Client: The target is a bacterial RiboL-PSP-HEPN domain-containing protein: MTGLQEMILIDEVILQSKIAQRAAARLKATHDNFDHVETWCSIQSILVAVGNISKILWPIEKYKARGNKLRQLLKVDNNNPISSRKFRNHFVHYDERIEERFETTPKGVYIDLVMNPSLRNSIFNGSILNTNRGYNSSNNSLIFRDEILYLDDVFIALQNIVINCKSY

The starting minibinder is: MKTKREQYEELKDEVARRFFGKEFDDLSDEEALIAESAASQLQVIGNKERMDKAMRYQAKAYNELKAQ

Co-folded model of the target and the binder:
Amino acid sequence: MTGLQEMILIDEVILQSKIAQRAAARLKATHDNFDHVETWCSIQSILVAVGNISKILWPIEKYKARGNKLRQLLKVDNNNPISSRKFRNHFVHYDERIEERFETTPKGVYIDLVMNPSLRNSIFNGSILNTNRGYNSSNNSLIFRDEILYLDDVFIALQNIVINCKSY
Amino acid sequence: MKTKREQYEELKDEVARRFFGKEFDDLSDEEALIAESAASQLQVIGNKERMDKAMRYQAKAYNELKAQ
Repeated sequence: MTGLQEMILIDEVILQSKIAQRAAARLKATHDNFDHVETWCSIQSILVAVGNISKILWPIEKYKARGNKLRQLLKVDNNNPISSRKFRNHFVHYDERIEERFETTPKGVYIDLVMNPSLRNSIFNGSILNTNRGYNSSNNSLIFRDEILYLDDVFIALQNIVINCKSY
Repeated sequence: MKTKREQYEELKDEVARRFFGKEFDDLSDEEALIAESAASQLQVIGNKERMDKAMRYQAKAYNELKAQ
């Protein structure tokens, strides 16, 4: 991998981090104005931008050596939680998630796009209600079925990636 | 003119009365989650006739689950 290629990909990590941070600011602003479309727009922007960083540093097997080199250069721990793209995949493959839901529970109540749910965590485990997408502004968390992603933790992990980009 | 927050709260109240026969604050936790989801989806999608149709299916599905 050439020095130019390394610089280009590290610059892309910086750009995607700025996109995610701007989207986080937009997401926070929706807490006050109740603009739910902007809420989901901001969440999707965060997930895509962080996912793009994840793919640069933890690529498919074909580009494993590139990922190893870039993580070494940026001093990124292999256990950094941004290595997981699980929530981005839920949103990108939403159509398949709907198919799976109706294959598993062909009858039953459909819960989606929930804002600040009253009972989000107590009914995950195959309860009569099955939440798909949710967002809780009180703790800045995304919900998908029985999974929770705390966005504050994501941005801490992102800072740990970005901190060494400037020194490269 | 109503704020988006006021609209959201009114939608929750409407779902509670029309589909559960209760005020929103009197709903069970599960009923409240259904009303919250319906209000949130209506505010994003903006089609009340679709929401009304969907809520008839949802209320029926919920009552069937409770009867088990």

Consultant: Every structure and binding outcome discussed here is a computational prediction rather than a measurement.

Client: Does the variant with glutamine 43 to methionine and alanine 61 to asparagine retain less affinity than the starting design?

Consultant: No, it is predicted to hold more, and it becomes the working design. Met43 rests against target His36, where glutamine makes a hydrogen bond. Ala61 simply contacts target Gly108, whereas the amide of Asn61 hydrogen-bonds to the target backbone at Lys107 and Gly108. Either mutation could supply the gain.

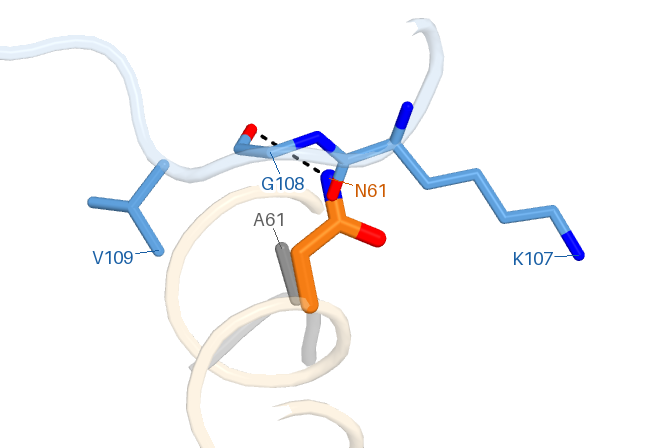
Alanine 61 to asparagine, with the old side chain gray, the new one orange, and target Lys107, Gly108 and Val109 blue. Dashes in these pictures mark polar contacts in a single prediction; the description keeps to bonds found in a majority of the models.

Client: Does lysine 4 to valine weaken binding?

Consultant: Yes, in the prediction it does. Lys4, on the binder's first helix, reaches both Phe34 and Asp35 of the target, while valine reaches only Phe34. A long, positively charged side chain probably suits that acidic neighbor better than a short, nonpolar one.

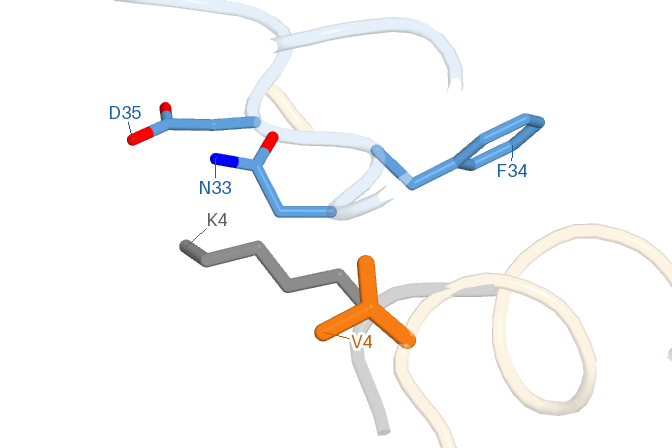
Lysine 4 to valine, beside target Asn33, Phe34 and Asp35.

Client: What do arginine 5 to leucine and serine 40 to asparagine do to the strength of the complex?

Consultant: They are predicted to weaken it. Leu5 keeps arginine's contact with target Phe34. Asn40 exchanges serine's hydrogen bond to the target's Met115 backbone for bonds to its His36 and Leu113 backbone, but binder Tyr8 and Gln41 lose their own bonds to the target backbone. The larger residue may unsettle its neighbors, though its effect is not isolated.

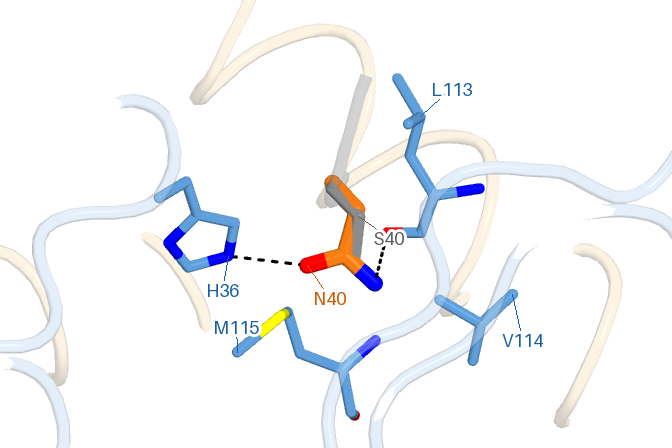
Serine 40 to asparagine, with target His36, Leu113, Val114 and Met115.

Client: Does the variant with arginine 5 to glutamate and methionine 43 to phenylalanine retain less affinity than the working design?

Consultant: Yes, its predicted affinity is far lower. The new residues still meet target Phe34 and His36, respectively, but binder Lys4 loses target Asp35, and binder Tyr8 loses its bond to target Met115. A negative charge near Asp35 may be unfavorable, or the rigid ring may fit less well than flexible methionine.

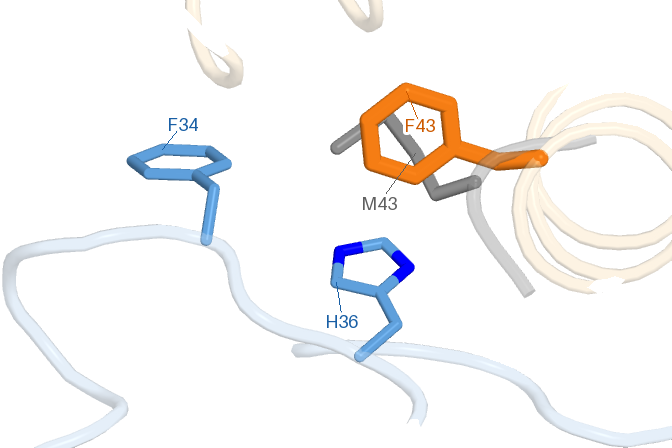
Methionine 43 to phenylalanine, near target Phe34 and His36.

Client: Do glutamate 36 to methionine and glutamine 58 to asparagine weaken binding?

Consultant: No, they strengthen it in the model, and both join the working design. Position 36 gives up hydrogen bonds to target Ser118 and lies against target Val114, a natural partner for nonpolar methionine. The shorter Asn58 preserves the bond to the target's Tyr110 backbone, while binder Tyr57 gains bonds to the target backbone at Pro106 and Gly108. The credit cannot be divided between the mutations.

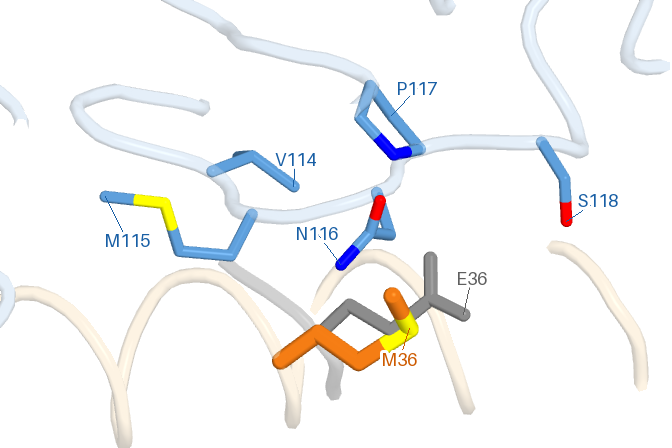
Glutamate 36 to methionine, along target Val114 through Ser118.

Client: How do lysine 4 to methionine and asparagine 61 to leucine affect the strength of the complex?

Consultant: The modelled complex is much weaker. Met4 still touches target Phe34 and Asp35 but cannot form lysine's salt bridge with the aspartate. Leu61 stays beside target Lys107 but loses the hydrogen bond to the target's Gly108 backbone. Both put nonpolar groups next to polar partners, which may explain the loss.

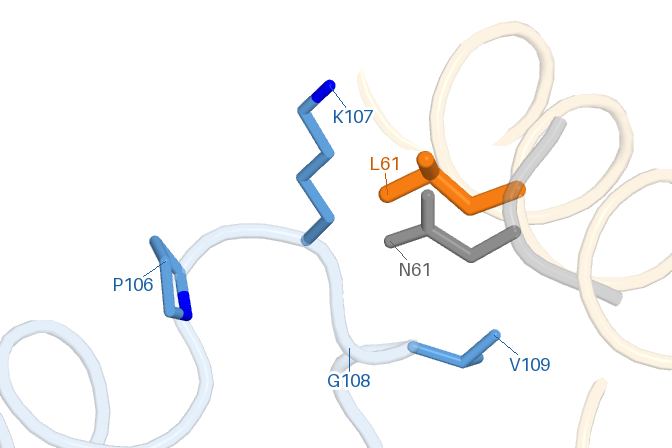
Asparagine 61 to leucine, beside target Pro106 through Val109.

Client: Is less affinity retained with arginine 5 to aspartate and valine 44 to methionine?

Consultant: Yes, far less is predicted. Asp5 keeps the contact with target Phe34, and Met44 extends beyond valine's partner, target His36, to Val37, Trp40 and Leu113. That extra reach could mean crowding, and an acid at position 5 is again a suspect.

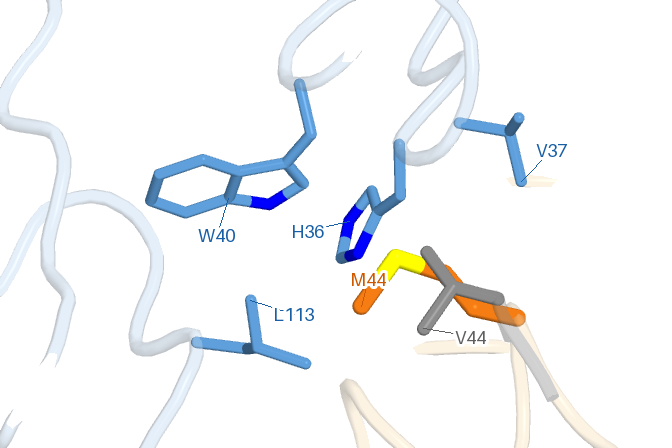
Valine 44 to methionine, among target His36, Val37, Trp40 and Leu113.

Client: Does asparagine 58 to leucine weaken binding?

Consultant: Yes, it is expected to. Leucine is similar in size and still contacts target Val109 and Tyr110, but it cannot hydrogen-bond to the Tyr110 backbone. Binder Tyr57 also loses its bonds to the target backbone. This suggests that the amide itself matters here.

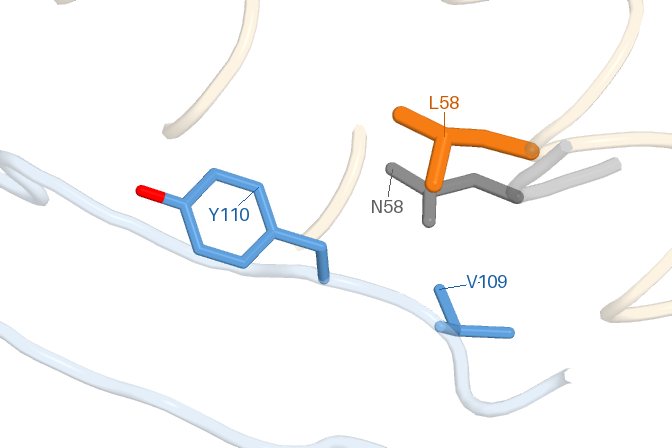
Asparagine 58 to leucine, with target Val109 and Tyr110.

Client: What do arginine 5 to leucine and asparagine 61 to glycine do to the strength of the complex?

Consultant: Nothing notable is predicted, so the working design stays. Leu5 maintains contact with target Phe34. Gly61 only grazes the target loop and loses the bond to its Gly108, while binder Glu30 gains bonds to target Ser127 and Ile128. The Asn61 bond therefore seems dispensable, at least in this combination.

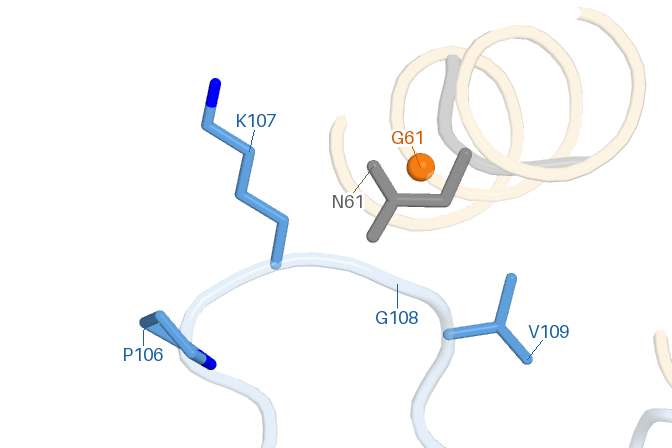
Asparagine 61 to glycine, near target Pro106 through Val109.

Client: Does the glutamate 64 to leucine variant retain less affinity?

Consultant: No, its computed affinity is about the same, and it is not adopted. Glu64 only brushes target Lys107, and leucine finds no lasting partner, so this position probably contributes little.

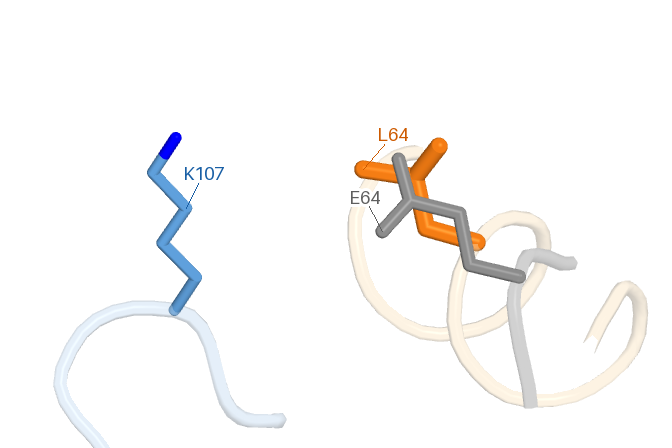
Glutamate 64 to leucine, with target Lys107.

Client: Do isoleucine 34 to proline and asparagine 58 to lysine weaken binding?

Consultant: Yes, predicted binding falls sharply. Pro34 keeps isoleucine's contacts with target Val109 and Ile111, but proline lacks a backbone amide hydrogen and may strain the binder's second helix. Lys58 loses both target Val109 and the bond to the target's Tyr110 backbone. Either could be costly.

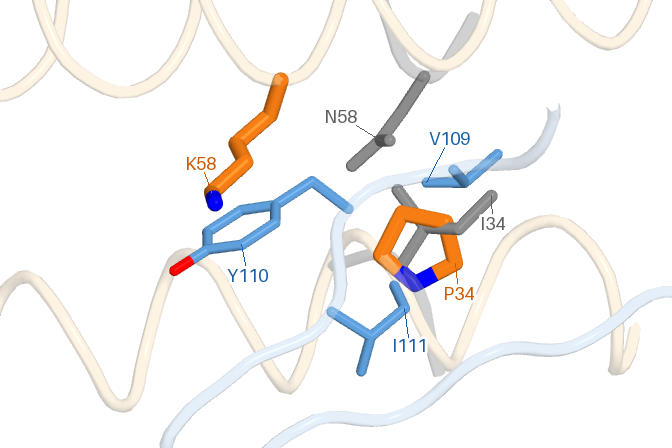
Isoleucine 34 to proline and asparagine 58 to lysine, with target Val109, Tyr110 and Ile111.

Client: What does serine 37 to tyrosine do to the strength of the complex?

Consultant: Its predicted strength hardly changes, and serine stays. Ser37 touches target Ile111 and hydrogen-bonds to the target's Asp112 backbone. Tyrosine gives up that bond but spreads over target Tyr110, Ile111 and Asp112, and the broader contact may compensate.

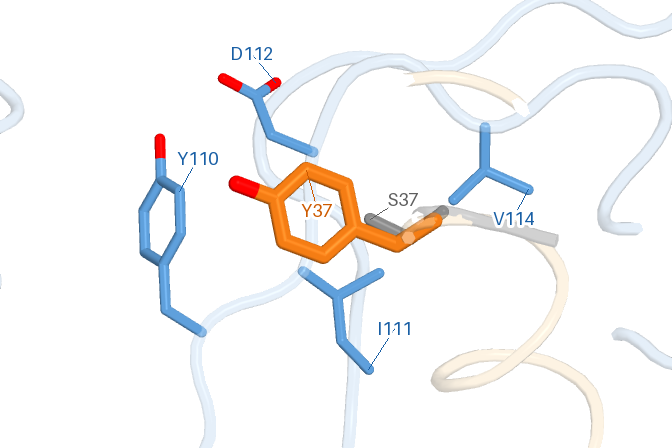
Serine 37 to tyrosine, beside target Tyr110, Ile111, Asp112 and Val114.

Client: Does the variant with leucine 33 to glycine and methionine 36 to glycine retain less affinity?

Consultant: Yes, it retains less in the model. Leu33 covers target Ile111, Val114 and Pro117, and Met36 also meets Val114. With glycines, only a faint touch on Ile111 survives. Uncovering this hydrophobic patch is a likely cause, and glycine may also loosen the helix.

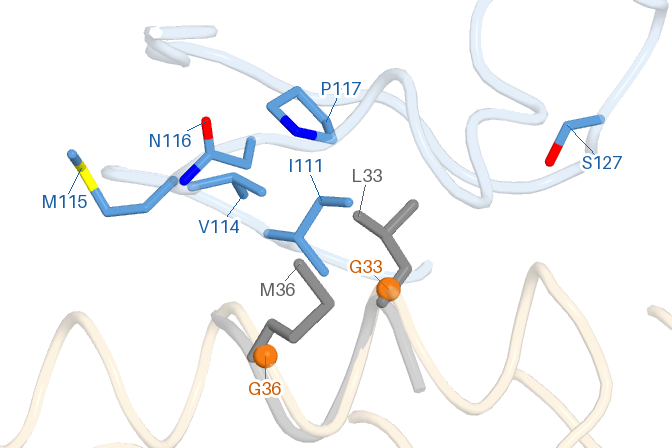
Leucine 33 and methionine 36 to glycine, with target residues including Ile111, Val114 and Pro117.

Client: Do serine 37 to alanine and valine 44 to tryptophan weaken binding?

Consultant: Yes, the predicted loss is large. Ala37 still touches target Ile111 but has no hydroxyl to bond to the target's Asp112 backbone. Trp44 leaves target His36 for Leu113, while binder Gln41 loses target Asp112 and Leu113. The bulky ring may not fit, and the missing bond may add to the cost.

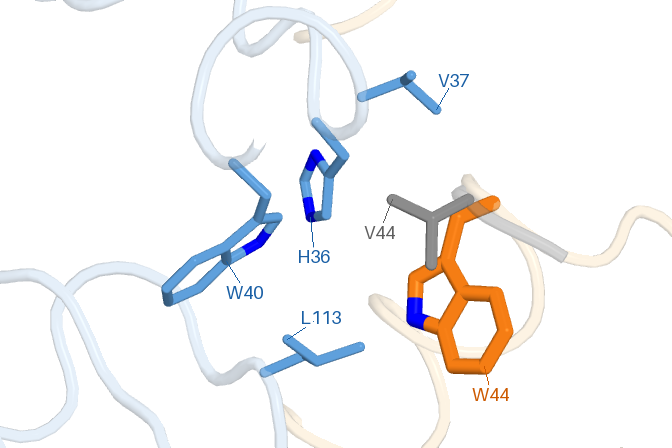
Valine 44 to tryptophan, near target His36, Val37, Trp40 and Leu113.

Client: What do tyrosine 8 to serine and methionine 36 to isoleucine do to the strength of the complex?

Consultant: They weaken it severely, according to the prediction. The variant cannot be placed reliably on the target, so its contacts are unknown. In the working design, Tyr8 lies against target Phe34 and His36, and Met36 against target Val114. Losing the aromatic ring may remove an anchor, but branched isoleucine could also fit poorly.

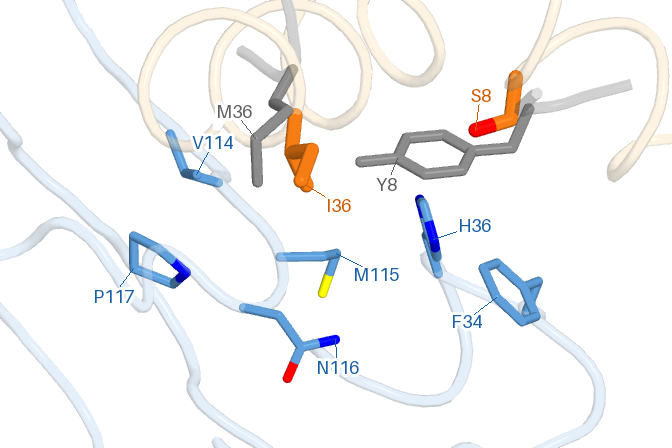
Tyrosine 8 to serine and methionine 36 to isoleucine, superimposed on the working design's pose, with target residues including Phe34, His36 and Val114.

Client: Does the serine 37 to leucine variant retain less affinity?

Consultant: Yes, its computed affinity is much lower. The binder shifts on the target, and Leu37 meets target Val114 and Phe124 in place of Ile111 and the Asp112 backbone. Binder Tyr8, Leu33 and Ile34 lose target His36, Ile111 and Val109, respectively. Since tyrosine is tolerated, size alone is an unlikely cause; leucine's branched, wholly nonpolar side chain may be a poor match for the target backbone here.

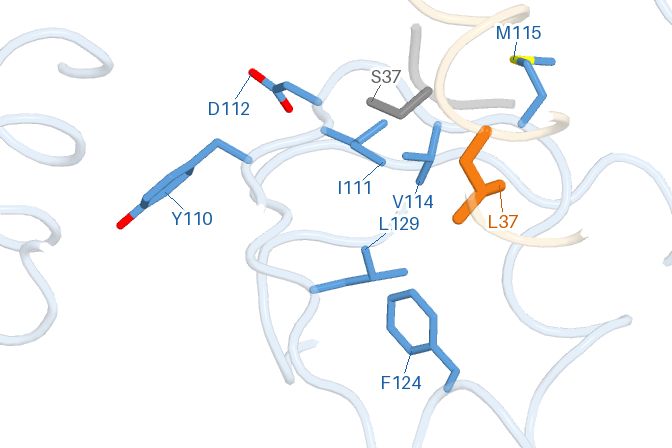
Serine 37 to leucine, with target residues including Ile111, Asp112, Val114 and Phe124.

Client: Do serine 37 to asparagine and tyrosine 57 to isoleucine weaken binding?

Consultant: No, predicted binding looks unaffected, and neither is kept. Asn37 preserves serine's bond to the target's Asp112 backbone and adds one at Tyr110. Ile57 gives up all of tyrosine's contacts, at target Arg101, Phe102, Pro106 and Gly108. A gain may offset a loss, or both may matter little.

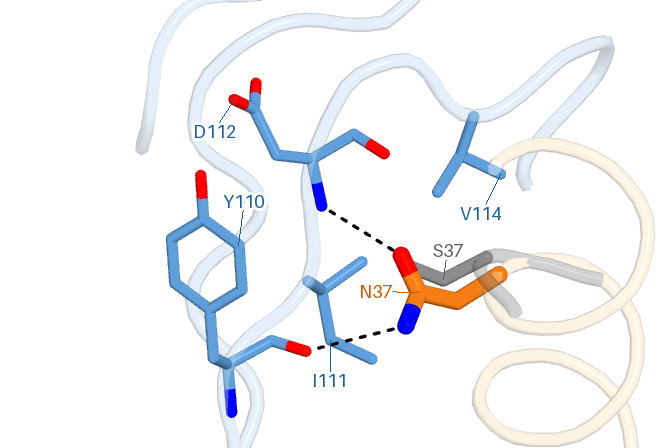
Serine 37 to asparagine, beside target Tyr110, Ile111, Asp112 and Val114.

Client: What does asparagine 63 to lysine do to the strength of the complex?

Consultant: It is predicted to strengthen it, and lysine enters the working design. Neither residue makes lasting contact with the target from this spot on the third helix. Elsewhere, binder Leu27 and Ala32 pick up target Arg120, and binder Glu30 bonds to target Ser127, while binder Gln41 and Tyr57 lose contacts. Similar shifts appear in variants that do not improve, so the contacts do not explain the gain.

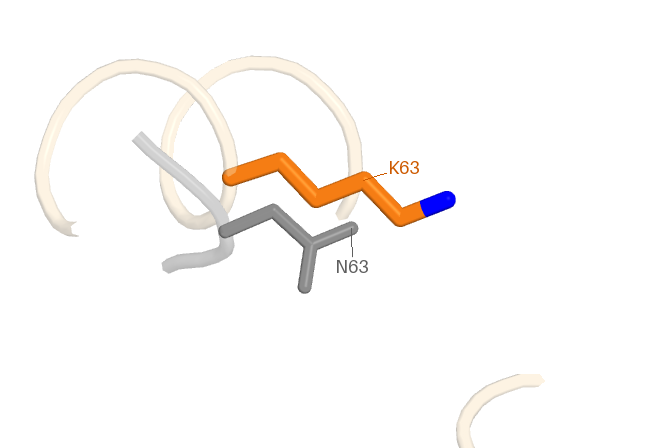
Asparagine 63 to lysine, with no target residue near enough to show.

Client: Which design is best overall?

Consultant: The one combining glutamate 36 to methionine, glutamine 43 to methionine, glutamine 58 to asparagine, alanine 61 to asparagine and asparagine 63 to lysine. It is predicted to bind far better than the start, and its interface is modelled with confidence. Its sequence is: MKTKREQYEELKDEVARRFFGKEFDDLSDEEALIAMSAASQLMVIGNKERMDKAMRYNAKNYKELKAQ

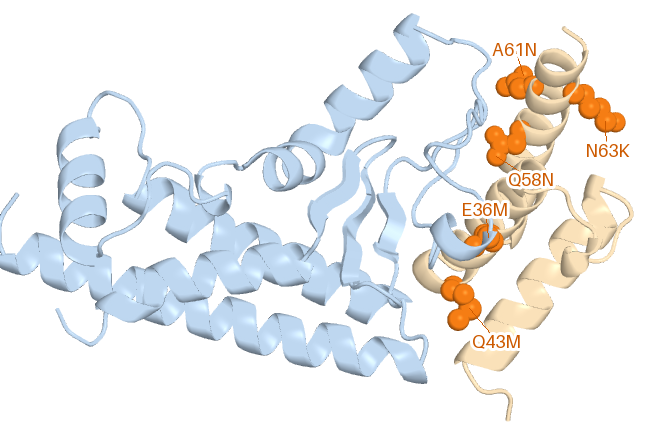
The whole final complex, with the target pale blue, the binder pale orange, and side chains that differ from the start as orange spheres.

Client: What does this target want from a binder?

Consultant: The predictions favor nonpolar side chains on the binder's second helix, with Leu33, Ile34 and Met36 covering target Val109, Ile111 and Val114, and Met43 and compact Val44 against target His36. They also favor polar groups that reach the backbone of the target's loop: serine or perhaps asparagine at 37, an amide at 58 and, less critically, asparagine at 61. On the first helix, they favor Lys4 beside target Asp35 and probably aromatic Tyr8 against target Phe34 and His36. Lys63 helps without a clear reason.

They disfavor valine at 4 and leucine at 37 or 58. With less certainty, because these mutations come in pairs, they also argue against acids at 5, glycine or proline in the second helix, larger residues at 44 and leucine at 61.